Client: The target is general secretion pathway protein E from Rhodopirellula maiorica.

Target sequence: MYSMLRTIAALQPRRSVITIEDPVESIIDSISQSELDPSGGMTLASALRSAVRQDSEVLLVSEIRDPETAEAAMQASLTGHLIFSSLHATDVAATLRRMIQFGVPSYALQSGIRAVLTQRLLRRQCGKCQGDAEQKVHCEACVGTGYRGRVAIADCIFFDGSDPVGDTLSRALDRGVSAAEMRNDAIAAGWVDLRSQAETLAQQGTTDLPEVYRVLGEN

Starting binder: SKKKAEEKSAALVAEAKALYVKIRQIVLSDPEEAFRLFERFDEAAEELFENYKKNGLKVSYAYIMLRIFVVSARIQYGNIAEIIEKLRKQ

Computed backbone of the complex, before any changes:
């Protein structure tokens, strides 16, 4: 996400773009950022609503953690603003279910969400000892951990009608189904989920199953 | 000139989206073809970004969404390239 935003700043003439974050993660040159002042009585949700009223084109919300922030972000998206935000969820299905849990109606989510990008980092198996239990203890390359470096897995699903996986997930929202059922429907529509990517990397020796379980859970 | 550049960008966006969907459909069953499609996807994305920079095009919703899309695809592309390389060593 952040490399994407830095590139935007390099390419676009500056406009009245306001981002609101509950901590500042400063990597964006052309987007002004402001700290929320909790002692001043402004919530993240009310600050987001105020920024939308200022006719901002692009908003960055560092994290959606509560129903008010989720509602404000969805309202801004539906009124034509582009919202970038993060959400603590393991994949696209969990992201959608979490927004529903925050009280966002499914019709609003279907109309307002444009894409979900999920990215996770896995530790890369050490090339010297290859994580071998006995050899890694003496391995200077990984200092005994069995891992050196990282590899990313990622997924991006579009909800703009151009992506069959997105279409399938959007229809699943109408049915009120579980995250597990959403995942099954998406896989049938051609989704290669994060776990499948991670397990393939483990099978090829780039990482290992213990690291996959650590990052994504057992199941 | 900007109108022509915008038409080129729209075509490149459409191509990149179609490639991404196709790559995802075949990545596990035909990783060598997925890799070739990722190479074309990466070229299309770079042509798009250069077209914006060269012609001073205003950054739009479509451009921002494509940048996000490309980040995801390049991560997956790198993983696919590693898979193919390891298969050739066997």
């Amino acid at each position: 996400m952040y490399s994407m935003l830095r590139t935007i700043a390099a390419l676009q003439p500056r406009r009245s773009v306001i981002t609101i974050e509950d901590p500042v993660e400063s990597i964006i040159d052309s987007i002004s950022q402001s700290e929320l002042d909790p002692s001043g009585g402004m919530t993240l949700a009310s600050a987001l609503r105020s920024a939308v009223r200022q006719d901002s084109e692009v908003l960055l919300v560092s994290e959606i953690r509560d129903p008010e922030t989720a509602e404000a972000a969805m309202q801004a998206s539906l009124t034509g603003h582009l919202i970038f935000s993060s959400l603590h969820a393991t994949d696209v299905a969990a992201t959608l279910r979490r927004m529903i849990q925050f009280g966002v109606p499914s019709y609003a989510l279907q109309s307002g969400i444009r894409a979900v990008l999920t990215q996770r980092l896995l530790r890369r198996q050490c090339g010297k000892c290859q994580g071998d239990a006995e050899q890694k203890v003496h391995c200077e390359a990984c200092v005994g951990t069995g891992y050196r470096g990282r590899v990313a897995i990622a997924d991006c699903i579009f909800f703009d009608g151009s992506d069959p996986v997105g279409d399938t997930l959007s229809r699943a929202l109408d049915r009120g189904v579980s995250a597990a059922e959403m995942r099954n429907d998406a896989i049938a529509a051609g989704w290669v989920d994060l776990r499948s990517q991670a397990e393939t990397l483990a099978q090829q020796g780039t990482t290992d199953l213990p690291e996959v379980y650590r990052v994504l859970g057992e199941n | 000139s900007k109108k022509k550049a915008e038409e080129k960008s729209a075509a490149l966006v459409a191509e990149a989206k179609a490639l991404y969907v196709k790559i995802r459909q075949i990545v596990l069953s035909d990783p060598e073809e997925a890799f070739r499609l990722f190479e074309r996807f990466d070229e299309a994305a770079e042509e798009l970004f250069e077209n914006y920079k060269k012609n001073g095009l205003k950054v739009s919703y479509a451009y921002i969404m494509l940048r996000i899309f490309v980040v995801s695809a390049r991560i997956q592309y790198g993983n696919i390239a590693e898979i193919i390389e390891k298969l050739r060593k066997q």

Consultant: Every structure and binding effect discussed here is computed, not measured.

Client: What happens with threonine in place of the binder's Tyr20, isoleucine in place of Leu57 and tyrosine in place of Ile64?

Consultant: This mutant is far inferior to the start by the score. Originally, Tyr20 hydrogen-bonds to the target's Cys156 backbone, Ile64 rests against target Leu82 and Phe84, and Leu57 has no stable partner. The mutant cannot be placed reliably, leaving the cause unclear.

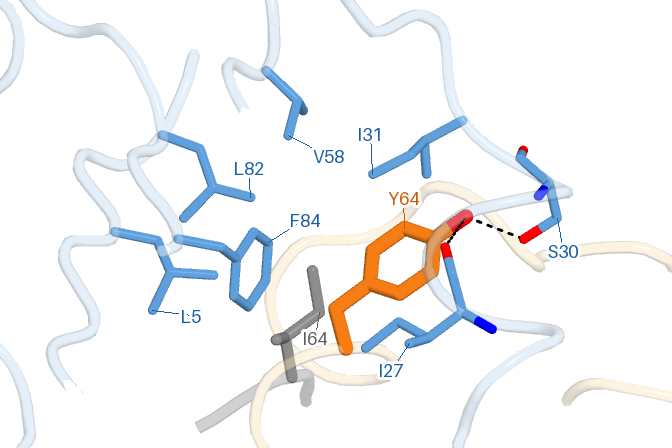
Tyrosine (orange) in place of Ile64 (gray), with target residues including Leu82 and Phe84 (blue). These views use one predicted model apiece and draw its polar contacts as dashes; the discussion ignores those that don't recur across predictions.

Client: And asparagine in place of Arg24, with glutamine in place of Met65?

Consultant: They are predicted to impair binding greatly, leaving no dependable pose. Asparagine cannot reproduce Arg24's salt bridge to target Asp163, and glutamine puts a polar group where Met65 meets target Arg114 and Ala115.

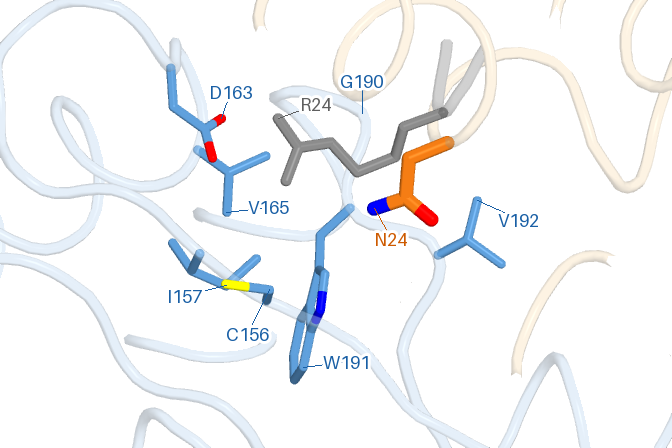
Asparagine in place of Arg24, with target Cys156 and Asp163.

Client: What about phenylalanine in place of Asp42, valine in place of Ile64 and threonine in place of Ile83?

Consultant: The mutant is superior by the score and becomes the running best. In a shifted pose, Val64 still touches target Phe84, while Thr83 turns packing against target Gln204 into a hydrogen bond, plausibly suiting that amide better. Position 42 stays off the interface. No substitution can be credited alone.

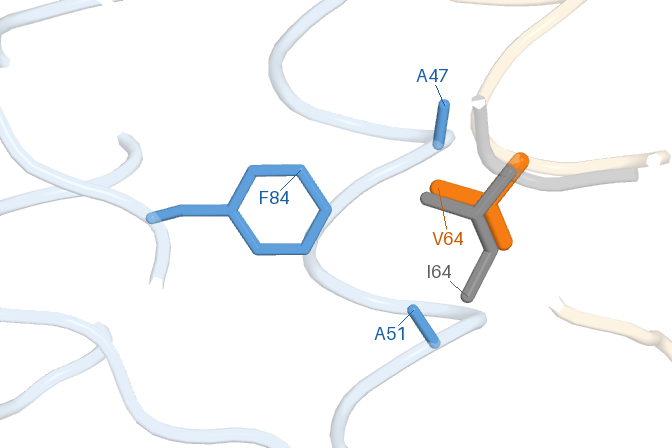
Valine in place of Ile64, old binder overlaid on the new pose, with target Phe84.

Client: Phenylalanine in place of Tyr20, lysine in place of Leu28 and phenylalanine in place of Tyr61?

Consultant: That is computed to be unfavorable. Lacking the hydroxyl, Phe20 loses the hydrogen bond to target Cys156. Lys28 trades hydrophobic contact with target Val192 for a bond to Ser196, while Phe61 keeps target Leu82 and adds Arg114.

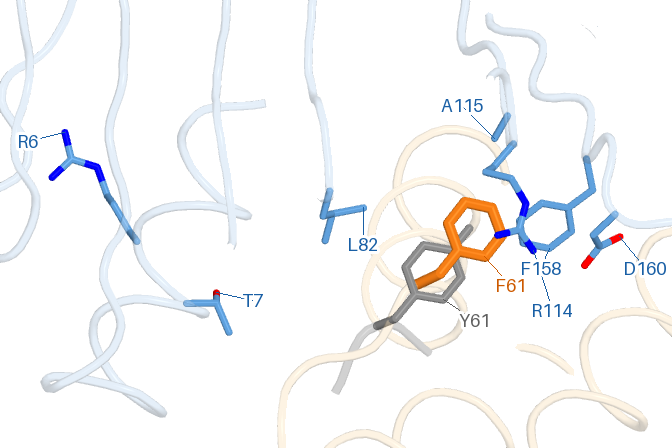
Phenylalanine in place of Tyr61, with target Leu82 and Arg114.

Client: Valine in place of Leu28, threonine in place of Val59 and asparagine in place of Glu82?

Consultant: Binding is predicted to be greatly impaired. The shorter Val28 misses target Val192, and neutral Asn82 gives up the salt bridge to target Arg124 and the hydrogen bond to Thr206. The binder's loop position 59 has little contact to lose.

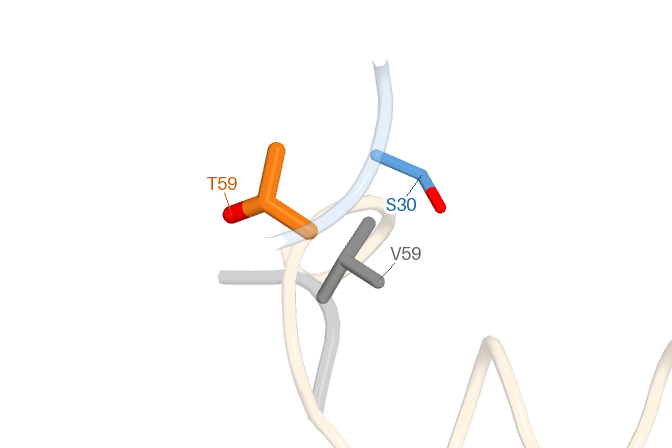
Threonine in place of Val59, old binder overlaid on the new pose, with target Ser30.

Client: How about lysine in place of both Glu46 and Arg67?

Consultant: It is about level by the score, so the running best stands. Position 46 has no regular partner either way, and Arg67's lost contact with target Met42 appears dispensable.

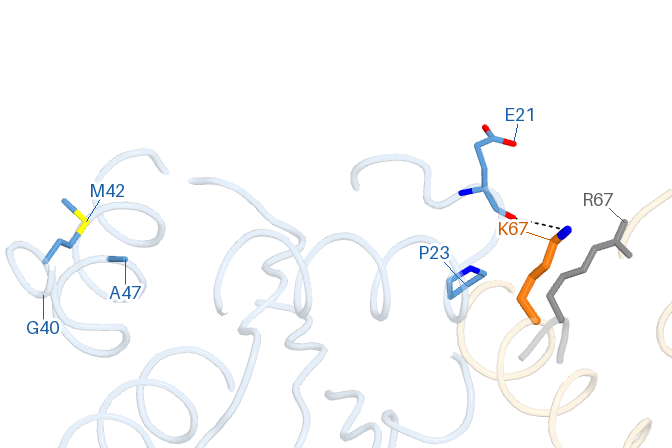
Lysine in place of Arg67, with target Met42.

Client: Isoleucine in place of Val59 and tyrosine in place of Glu82?

Consultant: This pair is inferior by the score. Uncharged Tyr82 only grazes target Gln204 and Thr206, and the missing bridge to Arg124 probably matters. Ile59 makes no lasting contact, and binder Tyr20 loses its hydrogen bond.

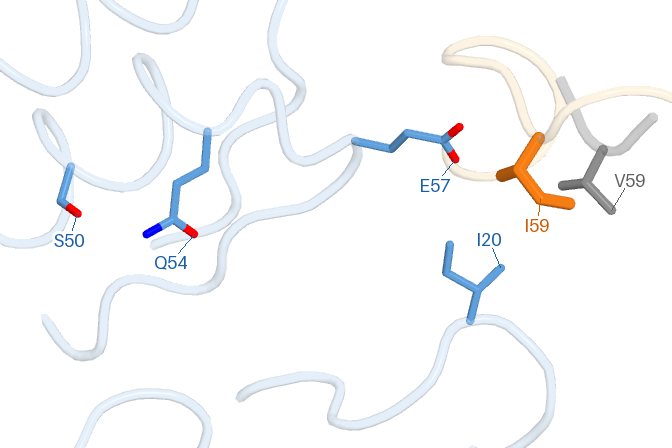
Isoleucine in place of Val59, with target Ser50 and Gln54.

Client: Lysine in place of each of Arg24, Glu46 and Ser72?

Consultant: That is computed to be highly unfavorable, with no trustworthy pose. Lysine keeps Arg24's charge but lacks the forked head that may help it engage target Cys156 and Asp163 together. Lys72 might also crowd the surface near target Ala154.

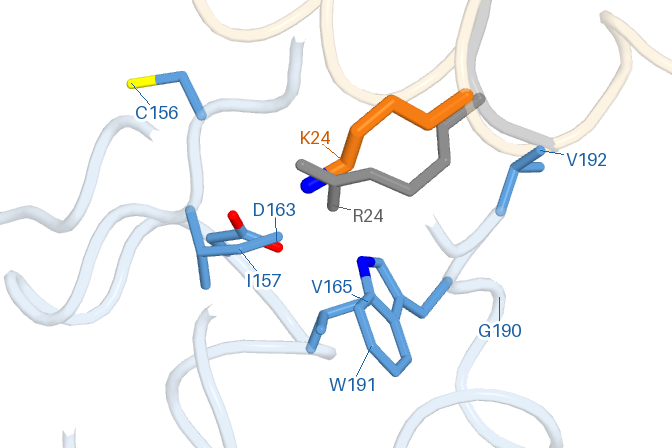
Lysine in place of Arg24, overlaid on the earlier pose, with target Cys156 and Asp163.

Client: Asparagine in place of Val21, tyrosine in place of Val71 and aspartate in place of Glu82?

Consultant: These are predicted to impair binding. Asn21 swaps target Pro164 for a bond to the Ser162 backbone, and Tyr71 gains hydrogen bonds to target Ser34 and Gln119. However, Asp82 seems too short to bridge to target Arg124, suggesting that reach matters alongside charge.

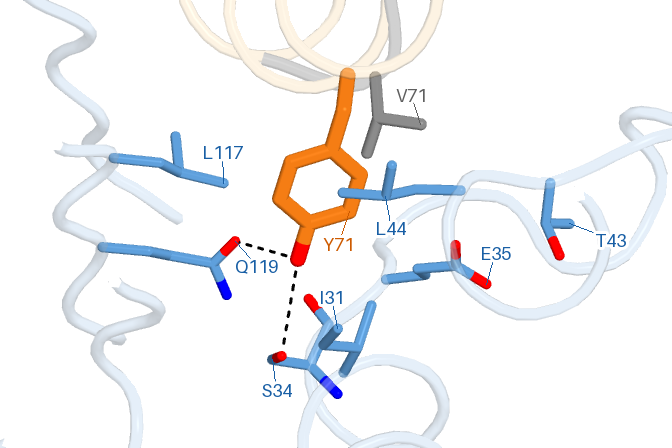
Tyrosine in place of Val71, with target Ser34 and Gln119.

Client: Leucine in place of Arg24, and isoleucine in place of both Gln76 and Asn79?

Consultant: By the score it is far inferior, and its placement is uncertain. Hydrocarbon side chains cannot supply Arg24's salt bridge or Asn79's hydrogen bond to the target's Ala152 backbone, which may explain the drop.

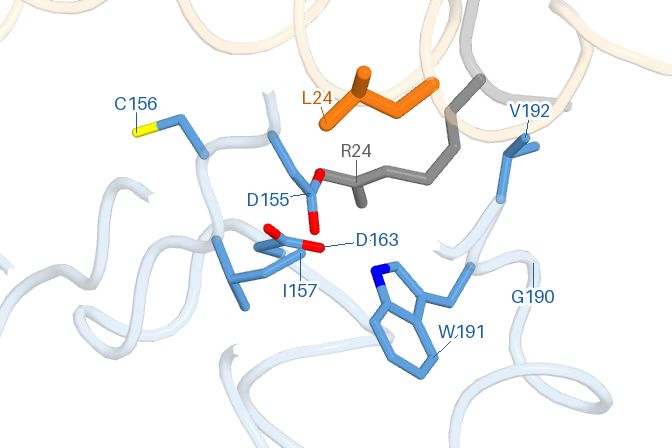
Leucine in place of Arg24, overlaid on the earlier pose, with target Cys156 and Asp163.

Client: Methionine in place of Phe69 and lysine in place of Ala81?

Consultant: They are predicted to improve binding, and both carry forward. Flexible Met69 retains target Phe158 but releases Cys156, while binder Val71 gains target Leu117. Position 81 stays clear of the target. These contacts do not readily explain the gain.

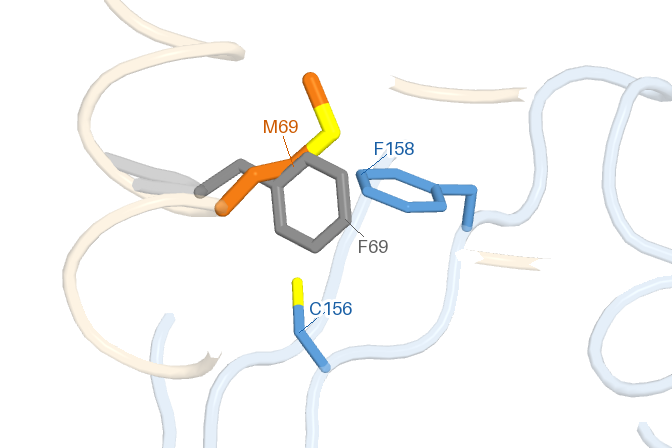
Methionine in place of Phe69, with target Cys156 and Phe158.

Client: Alanine in place of Leu28, aspartate in place of Glu46 and methionine in place of Arg74?

Consultant: The combination is computed to be unfavorable. Little Ala28 loses target Val192. Met74 picks up target Leu5 and Asp46 skims the target's N-terminus, apparently without compensating.

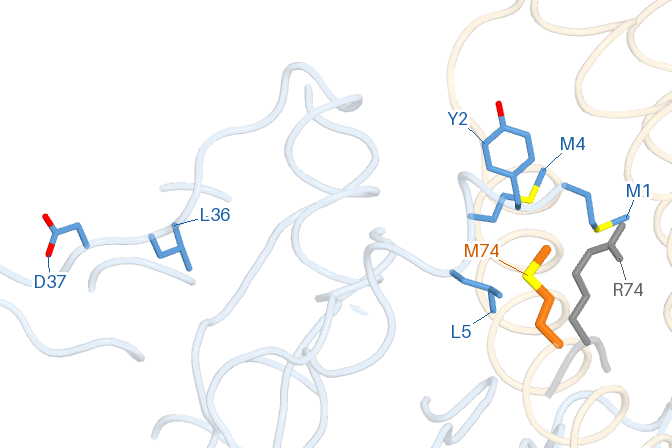
Methionine in place of Arg74, with target Leu5.

Client: Glutamate in place of Tyr61 and glutamine in place of Val71?

Consultant: Predicted binding is essentially unchanged, and neither is kept. Glu61 exchanges a hydrogen bond to target Asp160 for a salt bridge to Arg114. Gln71 retains target Leu117 and bonds to Gln119. These polar contacts may merely repay the cost of shedding water.

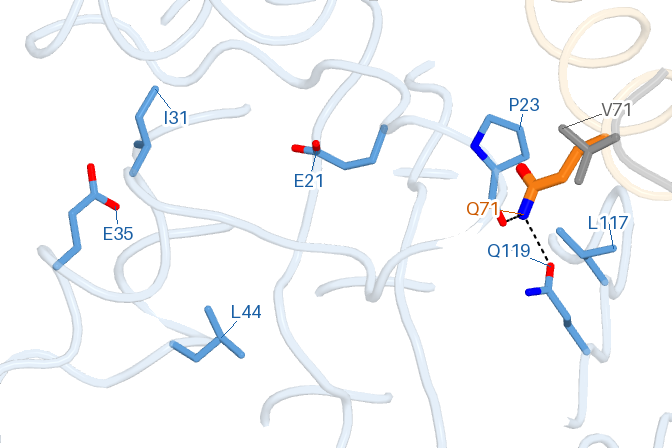
Glutamine in place of Val71, with target Leu117 and Gln119.

Client: Arginine in place of Gly56, and methionine in place of both Ile68 and Gln76?

Consultant: This mutant is computed to be favorable and becomes the running best. Ile68 touches target Leu44 and Leu117, whereas Met68 spreads across target Phe84, Ala115, Leu117 and Cys156. Its unbranched chain may fit that hydrophobic patch better, though its effect is not isolated. Arg56 has no steady partner, and Met76 remains peripheral.

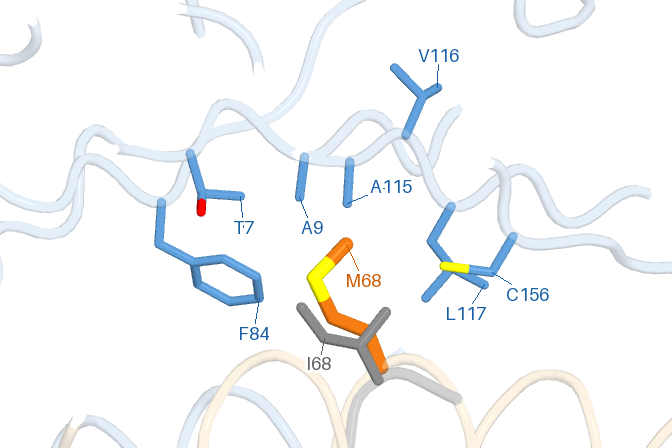
Methionine in place of Ile68, with target Phe84, Ala115, Leu117 and Cys156.

Client: Leucine in place of Tyr61, alanine in place of Val71 and leucine in place of Ser72?

Consultant: Together they are predicted to impair binding severely. Leu61 cannot hydrogen-bond to target Asp160, and Ala71 loses target Leu117. The bulkier Leu72 reaches that residue instead but leaves target Asp155, perhaps disturbing a close fit.

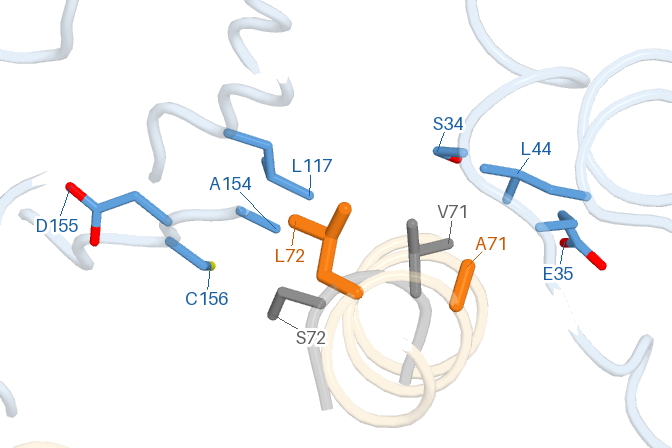
Leucine in place of Ser72 and alanine in place of Val71, old binder overlaid on the new pose, with target Leu117 and Ala154.

Client: Glutamine in place of Arg24, valine in place of Arg67 and alanine in place of Lys86?

Consultant: The result is inferior by the score. Gln24 preserves the bond to target Cys156 but not the salt bridge, and Ala86 forfeits hydrogen bonds to target Gln204 and Thr206. Val67's new contact with target Ile27 seems insufficient.

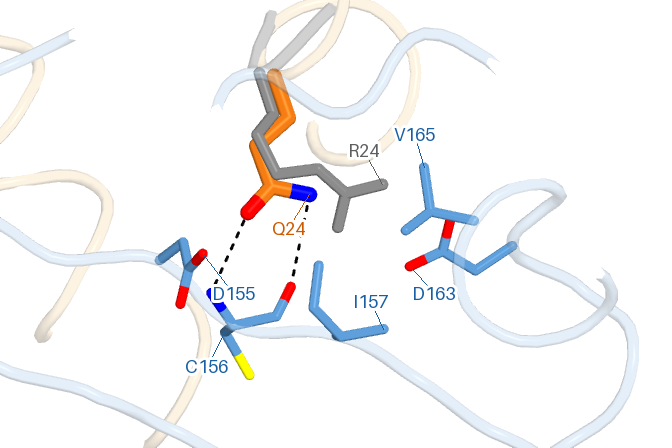
Glutamine in place of Arg24, with target Cys156 and Asp163.

Client: Glycine in place of Lys17 and isoleucine in place of Val71?

Consultant: This is computed to be unfavorable. Glycine removes packing against target Phe158 and a salt bridge to Asp160, and may loosen the binder's first helix. Ile71 still meets target Leu117, but binder Ser72 loses its packing as the pose moves.

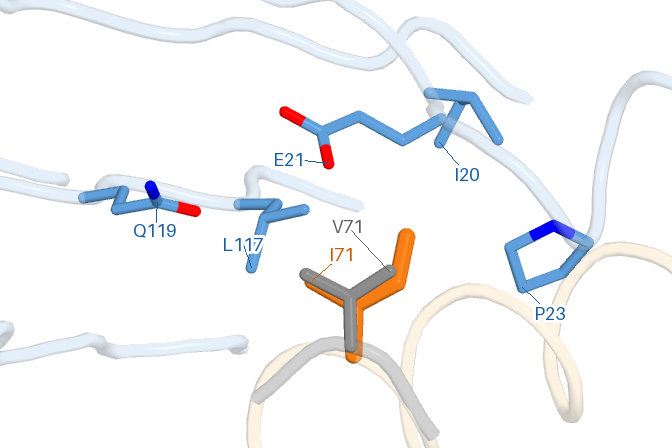
Isoleucine in place of Val71, with target Leu117 and Gln119.

Client: Tryptophan in place of both Met68 and Val71, and glutamate in place of Asn79?

Consultant: It is far inferior by the score. Both rings touch target Leu117, and Glu79 bridges to target Arg124 but drops the bond to Ala152. The added bulk may displace the helix, since binder Ser72 and Glu82 also lose contacts.

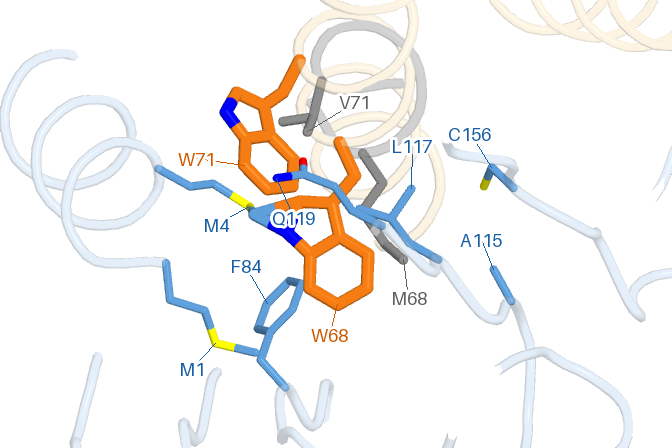
Tryptophan in place of Met68 and Val71, with target Phe84, Leu117 and Gln119.

Client: Which design is best overall?

Consultant: The one carrying Phe42, Arg56, Val64, Met68, Met69, Met76, Lys81 and Thr83. It is far superior to the start by the score, with a confidently predicted interface.

Final binder: SKKKAEEKSAALVAEAKALYVKIRQIVLSDPEEAFRLFERFFEAAEELFENYKKNRLKVSYAYVMLRMMVVSARIMYGNIKETIEKLRKQ

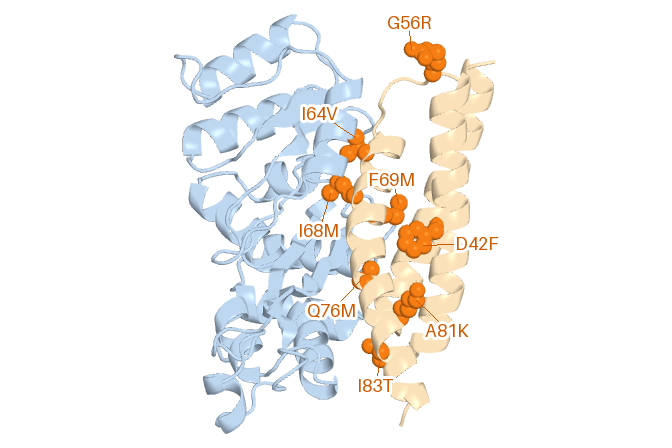
The final complex, target pale blue and binder pale orange, with side chains that differ from the start as orange spheres.

Client: So what does this target want from a binder?

Consultant: The predictions favor a hydrophobic center flanked by polar anchors, though grouped substitutions make individual roles inferences. On the binder's first helix, they favor Lys17 and Arg24 opposite target Asp160 and Asp163, Tyr20 bonding to the target's Cys156 backbone, and Leu28 reaching target Val192.

On the third helix, they favor moderately sized hydrophobic residues, Val64, Met65, Met68, Met69 and Val71, over target Phe84, Ala115, Leu117 and Phe158, beside a small Ser72. Farther along, they favor Asn79 at the target's Ala152 backbone, a long, acidic Glu82 facing target Arg124, and Thr83 and Lys86 hydrogen-bonding around target Gln204.

They disfavor mutants that replace binder Arg24, shorten Leu28, shorten or neutralize Glu82, or add much bulk at positions 64, 68, 71 and 72, even when new contacts appear.